Client: The target is a SnoaL-like domain-containing protein from Hyphomicrobiales, with this sequence: MPASTSAAHDILDLYLRGVAPATPTRVWMALHTGDPGADGTANEVSAANWPSYARQDPAAAAAIATGFSAAAGKASSNLKEMLFPENDGAGNVTITHVTIRTHLTSTTAATCKLIGTLIQPKTAEPGDQLKFKIGEVDWSVE

The starting binder is a nanobody: QVQLQESGGGLVQAGGSLRLSCAASGSVSSDYGMGWYRQAPGKQREFVAISYKKSELQAGSVKGRFTISRDNAKNTVYLQMNSLEPEDTAVYYCNVQTPDGEYWGQGTQVTVSA

Modelled complex:
């Protein structure tokens, strides 16, 4: 289930109560070393383990809509490669989940919209950069 | 709390340059993201640039013309705007990204005349 609690509330408020959510000005992809929880507030990569870690913009600073395909068949996939900073920590960091956020740094529940589990974990050893190829981040609603 | 003081806006002819500054005070950290958004009349606020950790990111529409830089000792972010075009006319807002949300400046007007 890819929708966070916040996104699920946005959907219900929109279609049942006519309350539109705010349009995000940017979206960012965050990496998690374990289950983020339904609110997306747990297990994001920490600066203690990966000091240079930063969420990445799927649109690479182009128009926000260029980062993911238009929804079709209940799915949307990334249109651009995403490359995270080099792991400048001392040890391996293994990524199991990703989230889509409306803010670069906020960790609050309201700013997490999508939560996804990687089919295969990705490990960044010290010195590695994690890359998500075009189409590798595929969101689907069933 | 974070307080933001923007400066450097004004009227300039096309092809000209301006440098915007935004100084942050209060509960500030060199680890916060600092950057700029802009809003032209009748349009939605749009991303311009941000500096965060080792990364600097600029919107494609301004890449090559605008440069973001940062002085962490002064908690100040700068936007150097070169080769300005009338389409760059907007209110420019300083934005600070923190773990608990974001902060906005009051905005500074940039007007580029043909």
């Amino acid at each position: 289930m890819p929708a966070s609690t916040s996104a699920a509330h946005d959907i219900l408020d929109l279609y049942l109560r006519g309350v539109a959510p705010a349009t995000p000005t940017r979206v960012w992809m965050a990496l998690h070393t374990g289950d983020p929880g339904a609110d997306g507030t747990a297990n994001e990569v920490s600066a203690a383990n990966w000091p240079s870690y930063a969420r990445q913009d799927p649109a690479a600073a182009a128009a926000i809509a260029t980062g993911f395909s238009a929804a079709a068949g209940k799915a949307s996939s990334n249109l651009k490669e995403m490359l995270f900073p080099e792991n400048d920590g001392a040890g391996n960091v293994t990524i199991t989940h990703v989230t889509i956020r409306t803010h670069l740094t906020s960790t609050t529940a309201a700013t997490c919209k999508l939560i996804g589990t990687l089919i295969q974990p990705k490990t960044a050893e010290p010195g590695d950069q994690l890359k998500f190829k075009i189409g590798e981040v595929d969101w689907s609603v069933e | 709390q974070v307080q933001l003081q923007e400066s450097g806006g004004g009227l300039v002819q096309a092809g000209g340059s301006l440098r915007l500054s935004c100084a942050a005070s209060g509960s500030v950290s060199s680890d916060y993201g600092m950057g700029w958004y802009r809003q032209a009349p009748g349009k939605q606020r749009e991303f311009v640039a941000i500096s965060y950790k080792k990364s600097e990111l600029q919107a494609g529409s301004v890449k090559g013309r605008f440069t973001i830089s940062r002085d962490n000792a002064k908690n100040t972010v700068y936007l150097q705007m070169n080769s300005l075009e009338p389409e760059d006319t907007a209110v420019y807002y300083c934005n600070v990204q923190t773990p608990d949300g974001e902060y906005w400046g009051q905005g500074t007007q940039v007007t580029v005349s043909a």

How does it sit on the target?

Consultant: Its CDR2 loop covers a largely nonpolar patch. With each chain numbered sequentially, not by an antibody scheme, binder Ile50 and Tyr52 meet target Leu104, while binder Leu57 lies against target Trp28, Asp57 and Ala61. Binder Lys53 hydrogen-bonds to the target backbone nearby. CDR3 follows the target loop from His103 to Thr107, and framework residues Tyr37 and Phe47 rest on target Thr25 and Arg26. All the structures and binding effects here are computed, not measured.

Client: The first design combines Gly33Ala, Gln58Glu, Gln97Glu and Gly101Pro. Binder Gln97 touches and hydrogen-bonds to target Leu104 and Thr105, while the other three make little or no contact. What happens?

Consultant: Predicted affinity rises, and this becomes the current lead. Glu97 hydrogen-bonds to the backbone of target Leu104 and Thr105 and to the Thr105 side chain. Ala33, in CDR1, settles against the same two residues, though binder Thr98 and Pro99 lose backbone hydrogen bonds. A carboxylate plausibly suits the loop's amide and hydroxyl groups, but the four mutations share the credit.

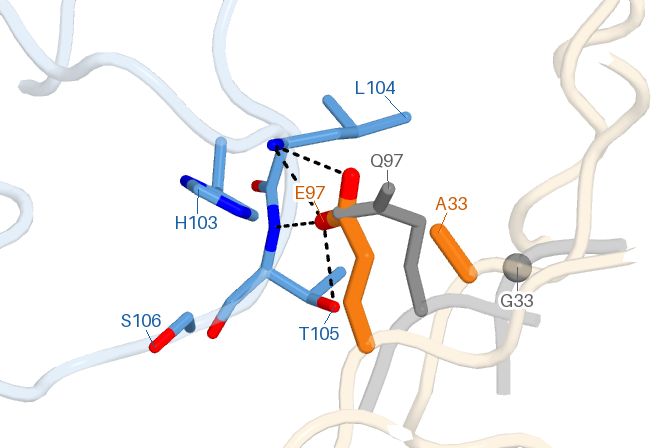
Gln97Glu and Gly33Ala beside target His103 to Ser106, with old side chains gray, new ones orange and target residues blue. Each close-up shows one of several predicted models, with close polar atoms joined by dashes; only those that persist from model to model count as bonds in the text.

Client: Binder Tyr52 lies against target Ala54, Leu104 and Thr105. What does Tyr52Trp do?

Consultant: Predicted affinity falls, so tyrosine stays. Tryptophan keeps target Ala54 and Thr105 but loses Leu104, and neighbouring binder Lys53 gives up some of its contacts. The larger ring probably fits less well and shifts CDR2.

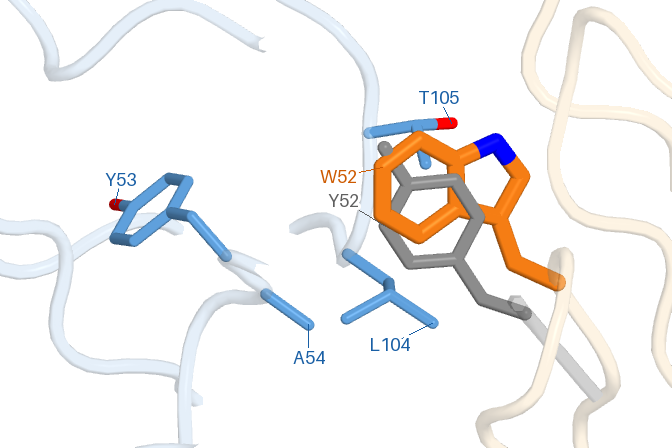
Tyr52Trp with target Tyr53, Ala54, Leu104 and Thr105.

Client: What about Ile50Leu, Lys53Leu, Pro99Ser and Asp100Ala together? Ile50 touches target Trp28 and Leu104, and Lys53 bonds to the backbone of target Pro51 and Tyr53. In CDR3, Pro99 skims the target loop and Asp100 meets target Thr108.

Consultant: Predicted affinity falls sharply, and the current lead stands. The binder has no reliable placement, so there are no new contacts to read. Leucine cannot make the lysine's side-chain hydrogen bonds, which is one possible cause among several.

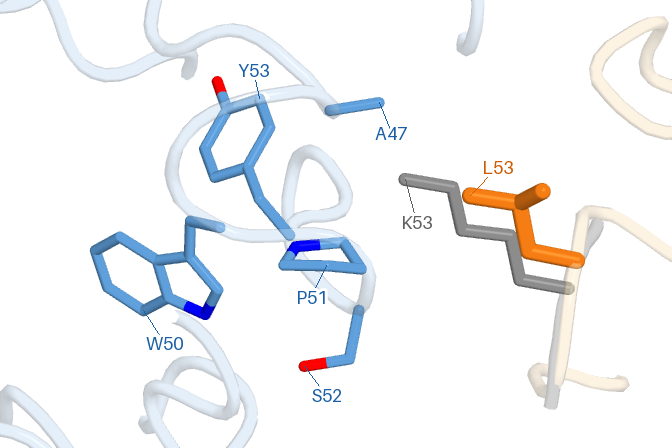
Lys53Leu, overlaid on the earlier design's pose, near target Pro51, Ser52 and Tyr53.

Client: Suppose only Asp100, against target Thr108, changes. How does Asp100Tyr fare?

Consultant: There is a large fall in predicted affinity, and the mutation is dropped. No dependable binding arrangement emerges. An aromatic ring may be too bulky beside this polar stretch of the target, or the carboxylate may be missed.

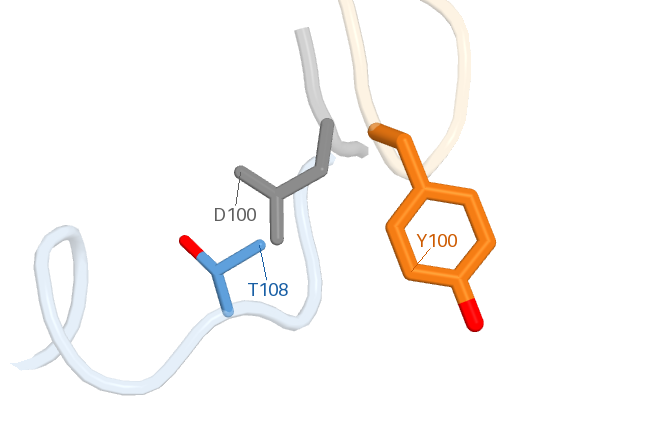
Asp100Tyr beside target Thr108.

Client: And Asp100Gly, at that same contact with target Thr108?

Consultant: Predicted affinity falls, though less than with tyrosine, so aspartate remains. Glycine only grazes target Ser106 and Thr108. Binder Pro99 gains a backbone hydrogen bond, while binder Ala33 loses its contacts. Since both enlarging and removing the side chain cost something, a short polar group seems to suit this spot.

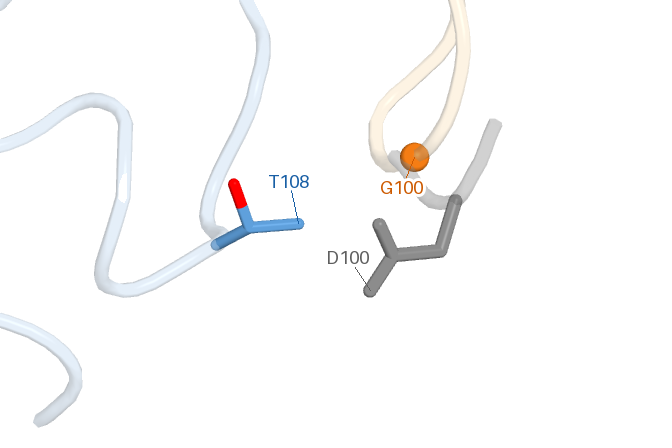
Asp100Gly beside target Thr108.

Client: Binder Leu57 sits against target Trp28, Asp57 and Ala61. What comes of Leu57Arg?

Consultant: Predicted affinity falls steeply, and leucine is kept. The complex is too uncertain to show any pairing between arginine and target Asp57. Compact nonpolar contact with the target's tryptophan and alanine probably matters more than a nearby opposite charge.

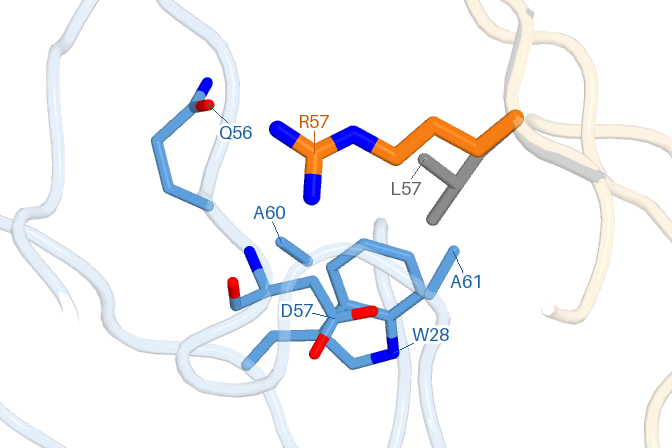
Leu57Arg, overlaid on the earlier design's pose, near target Trp28, Asp57 and Ala61.

Client: Ser55, in CDR2, has no lasting contact with the target. What about Ser55Leu?

Consultant: With this mutation predicted affinity rises, and the design becomes the current lead. Leu55 reaches target Leu104, which binder Ile50 and Tyr52 already touch. The likely gain is extra buried nonpolar surface, from a position where the small, polar serine offered little.

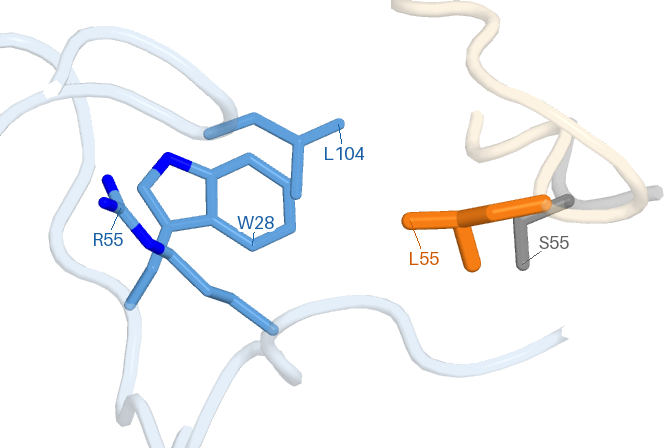
Ser55Leu with target Trp28, Arg55 and Leu104.

Client: Now take Ala33Gln, Glu58Asp, Glu97Tyr and Pro99Asp. Ala33 and Glu97 both touch and hydrogen-bond to the target loop around Leu104 and Thr105, while Glu58 and Pro99 only brush the target.

Consultant: Predicted affinity falls a long way, and none of these is kept. The binder cannot be placed with confidence. Two larger side chains might crowd the target loop, but this design cannot separate the causes.

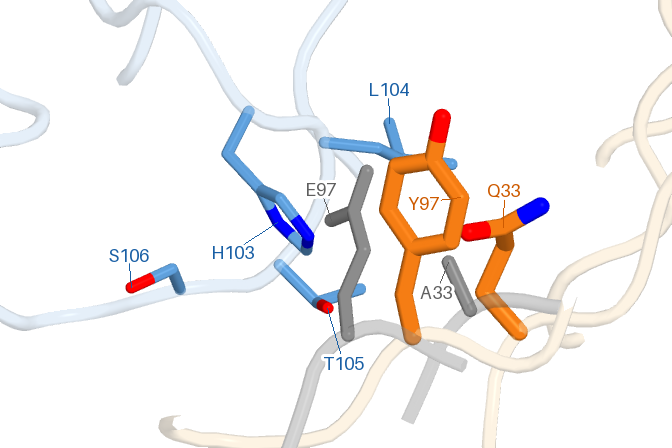
Glu97Tyr and Ala33Gln with target His103, Leu104, Thr105 and Ser106.

Client: What does Glu97Tyr do alone? The glutamate lies against target His103 and bonds to target Leu104 and Thr105.

Consultant: Again predicted affinity falls sharply, with no trustworthy pose, so Glu97 stays. This mutation is enough for a large loss, although that does not clear its three earlier companions. Tyrosine presumably cannot reproduce the hydrogen bonds that a compact carboxylate accepts from the loop.

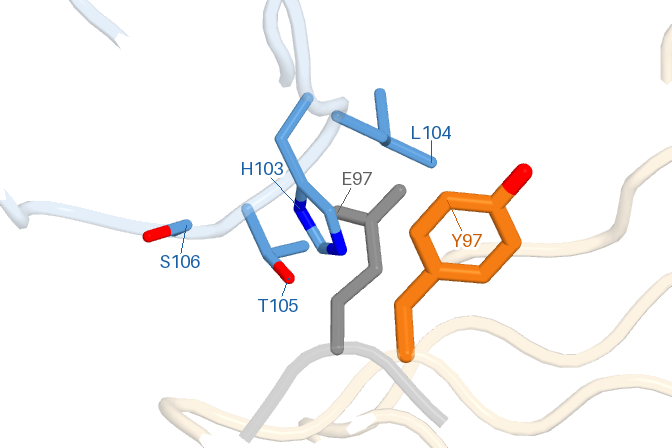
Glu97Tyr beside the target loop from His103 to Ser106.

Client: Another design has Asp31Ile, Tyr32Asp, Tyr52Gly and Leu55Pro. The first two positions, in CDR1, hardly reach target Thr105, while Tyr52 and Leu55 both cover target Leu104. What is the result?

Consultant: A large fall in predicted affinity leaves the current lead in place. No clear binding mode remains. Removing the ring at binder position 52 and constraining the backbone with proline could each disturb the nonpolar cluster, and the CDR1 mutations may contribute.

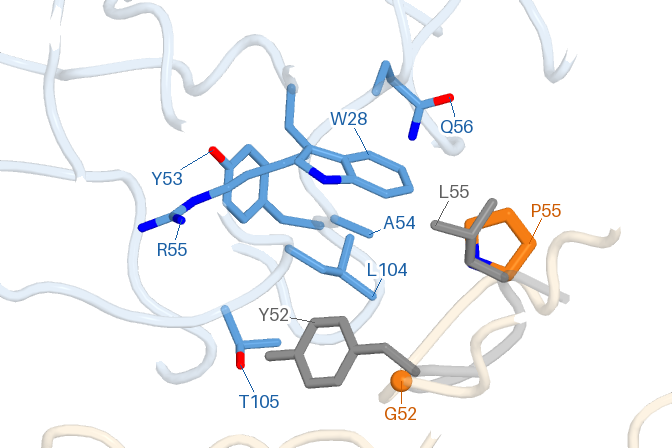
Tyr52Gly and Leu55Pro with target residues including Trp28, Ala54 and Leu104.

Client: How about Tyr32Phe, Ala33Thr, Lys53Tyr and Leu55Thr? Tyr32 is peripheral, Ala33 and Leu55 touch target Leu104, and Lys53 bonds to the backbone of target Pro51 and Tyr53.

Consultant: Predicted affinity falls heavily, and the set is discarded. Its position on the target is unresolved. Losing the lysine's amino group or the leucine's nonpolar reach are reasonable suspects, but neither is isolated here.

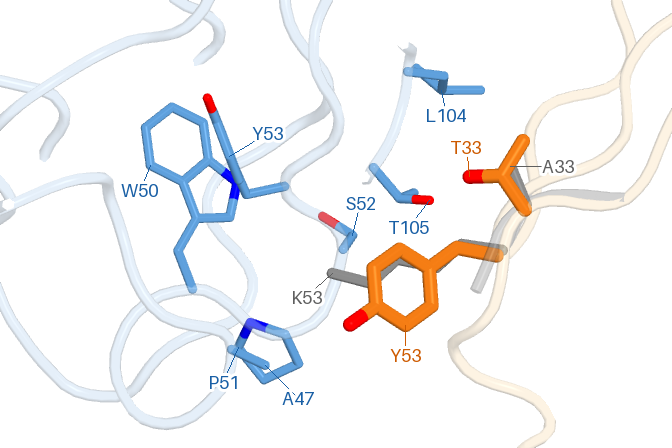
Lys53Tyr and Ala33Thr, overlaid on the earlier design's pose, near target Pro51, Tyr53, Leu104 and Thr105.

Client: Back at Glu97, with its hydrogen bonds to target Leu104 and Thr105, what does Glu97Ser give?

Consultant: Predicted affinity falls far below that of the current lead, which is retained. Serine makes only glancing contact with target His103 and Thr105, and binder Ala33 disengages. New hydrogen bonds from binder Asp100 to target Ser106 and Thr107 do not compensate. Taken with the tyrosine result, this suggests that the site favors glutamate's reach and charge over a hydroxyl group.

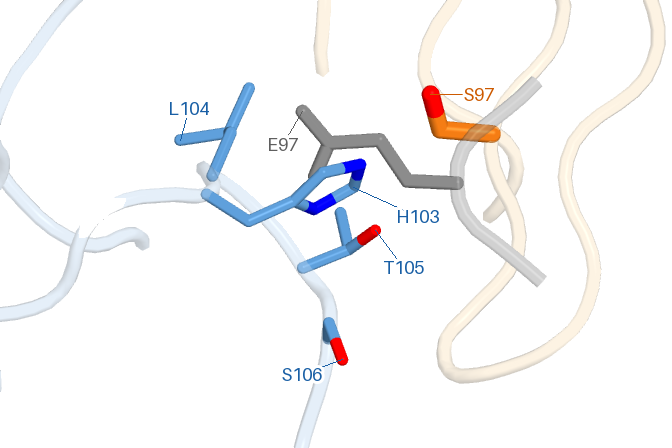
Glu97Ser with target His103, Leu104, Thr105 and Ser106.

Client: Binder Glu56, in CDR2, makes no persistent target contact. What happens with Glu56Val?

Consultant: Predicted affinity rises, making this the current lead. Valine has no stable contact either, and the differences appear elsewhere. Binder Glu97 and Asp100 gain hydrogen bonds to target Ser106, and binder Pro99 meets target Thr105, while binder Ala33 loses its contacts. An indirect effect on loop shape or charge is possible, but contacts at the mutated position do not explain the gain.

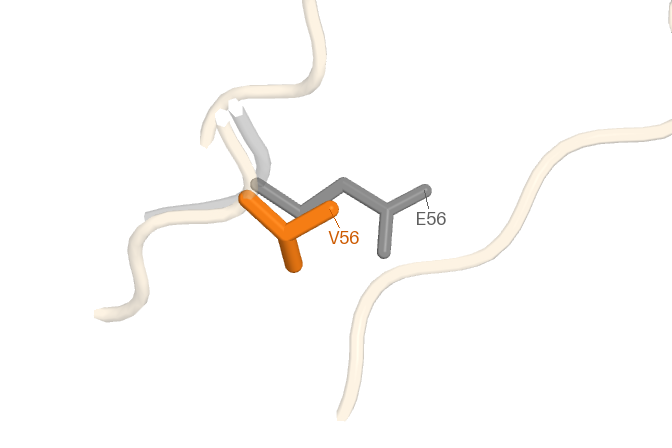
Glu56Val, with no target residue near enough to be drawn.

Client: Consider Tyr52Asn, Leu55His, Leu57Gln and Pro99Val. Tyr52 and Leu55 touch target Leu104, both leucines now meet target Trp28, and Pro99 rests on target Thr105.

Consultant: Here predicted affinity falls sharply, so the current lead is unchanged. Asn52 and Val99 keep only faint contacts, and binder Lys53 loses its bonds to the target backbone. His55 and Gln57 retain the leucines' neighbours, and Gln57 adds a hydrogen bond to target Asp57. Polar replacements probably serve this nonpolar patch poorly even where they touch it, though no single mutation can be blamed.

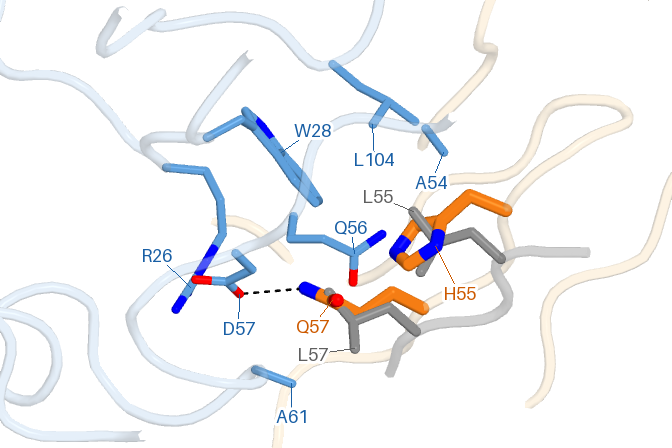
Leu57Gln and Leu55His with target residues including Trp28, Asp57, Ala61 and Leu104.

Client: What about Leu55Pro by itself, where the leucine spans target Trp28 and Leu104?

Consultant: The fall in predicted affinity is large, and Leu55 stays. Proline holds neither target residue, and its ring may also distort the CDR2 turn. Binder Ala33 regains its contacts without rescuing the design, which suggests that they count for less than the leucine does.

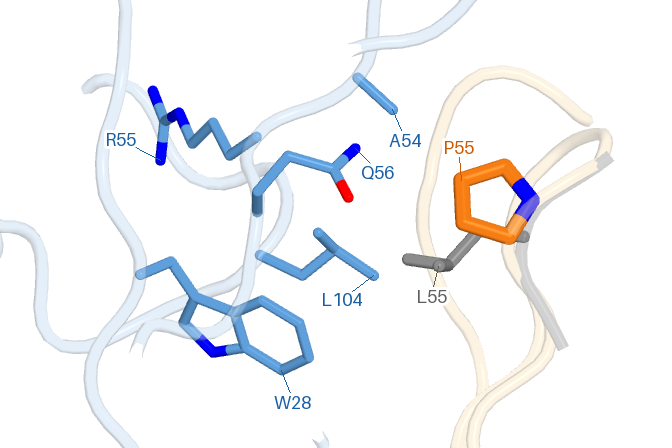
Leu55Pro near target Trp28, Ala54 and Leu104.

Client: And Leu57Tyr, at the contact with target Trp28, Asp57 and Ala61?

Consultant: Predicted affinity falls, so the current lead keeps leucine. Tyrosine retains all three neighbours and adds hydrogen bonds to target Asp57 and the backbone of target Ala61, so the contacts alone do not explain the loss. Perhaps those bonds fail to repay the cost of fitting a larger group and stripping water from it. That would agree with the arginine result.

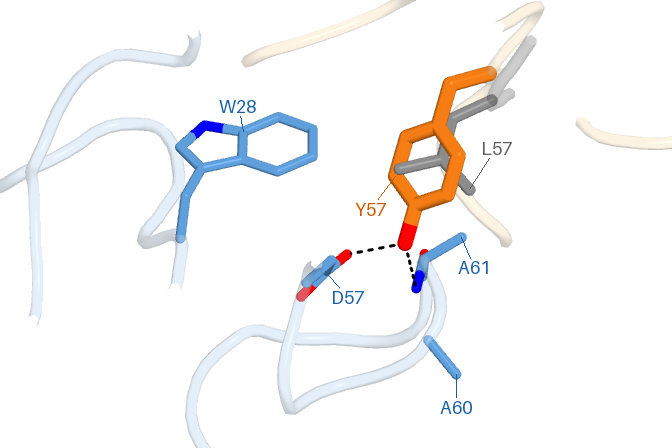
Leu57Tyr with target Trp28, Asp57, Ala60 and Ala61.

Client: What follows from Tyr32Asp, Tyr52Gly, Leu55Ile and Pro99Lys? Tyr32 has no regular contact, Tyr52 covers target Ala54, Leu104 and Thr105, Leu55 meets target Trp28 and Leu104, and Pro99 touches target Thr105.

Consultant: Predicted affinity falls steeply, and nothing is carried forward. Gly52 scarcely reaches target Leu104, Ile55 keeps that residue but loses target Trp28, and Lys99 only skims the target loop. Binder Lys53 loses its hydrogen bonds too. It also loses contacts in the designs with tryptophan or asparagine at binder position 52, so Tyr52 may help position it, though the mutations here cannot be judged separately.

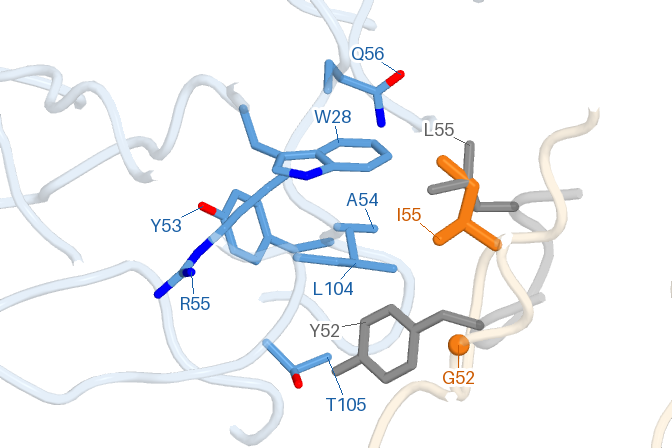
Leu55Ile and Tyr52Gly with target residues including Trp28, Ala54, Leu104 and Thr105.

Client: Which design comes out best overall?

Consultant: The one carrying Gly33Ala, Ser55Leu, Glu56Val, Gln58Glu, Gln97Glu and Gly101Pro. Its predicted affinity is far above that of the start, and its interface is modelled with confidence. Its sequence is: QVQLQESGGGLVQAGGSLRLSCAASGSVSSDYAMGWYRQAPGKQREFVAISYKKLVLEAGSVKGRFTISRDNAKNTVYLQMNSLEPEDTAVYYCNVETPDPEYWGQGTQVTVSA

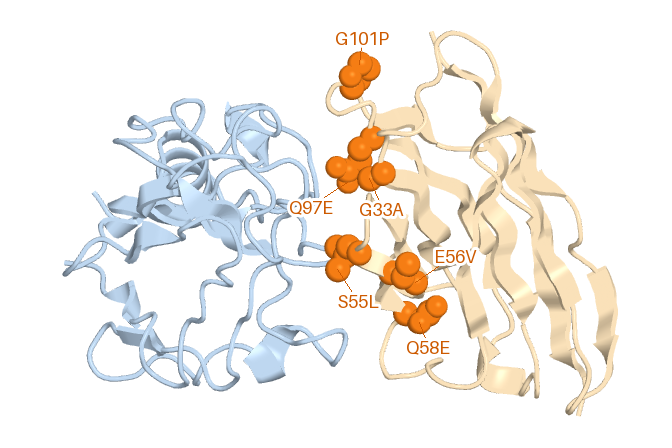
The whole final complex, with the target pale blue, the binder pale orange and side chains that differ from the start as orange spheres.

Client: So what does this target want from a binder?

Consultant: The predictions favor a fitted nonpolar cover over target Trp28 and Leu104, supplied by binder Ile50, Tyr52, Leu55 and Leu57. Beside it, they favor hydrogen bonds to the target loop from His103 to Thr108. Binder Glu97 engages that loop's backbone, Asp100 bonds to its serine and a threonine, and Glu102 bonds to its histidine. Binder Lys53 and framework Tyr37, Phe47 and Gly60 complete the interface, although their individual worth, like that of Ile50 and Glu102, is untested. Valine is preferred to glutamate at binder position 56, for unclear reasons.

On the binder, the predictions argue against tryptophan at 52, proline at 55, arginine or tyrosine at 57, serine or tyrosine at 97, and glycine or tyrosine at 100. They favor keeping carboxylates against the polar loop and leucines against the nonpolar patch, even where a replacement offers an extra hydrogen bond.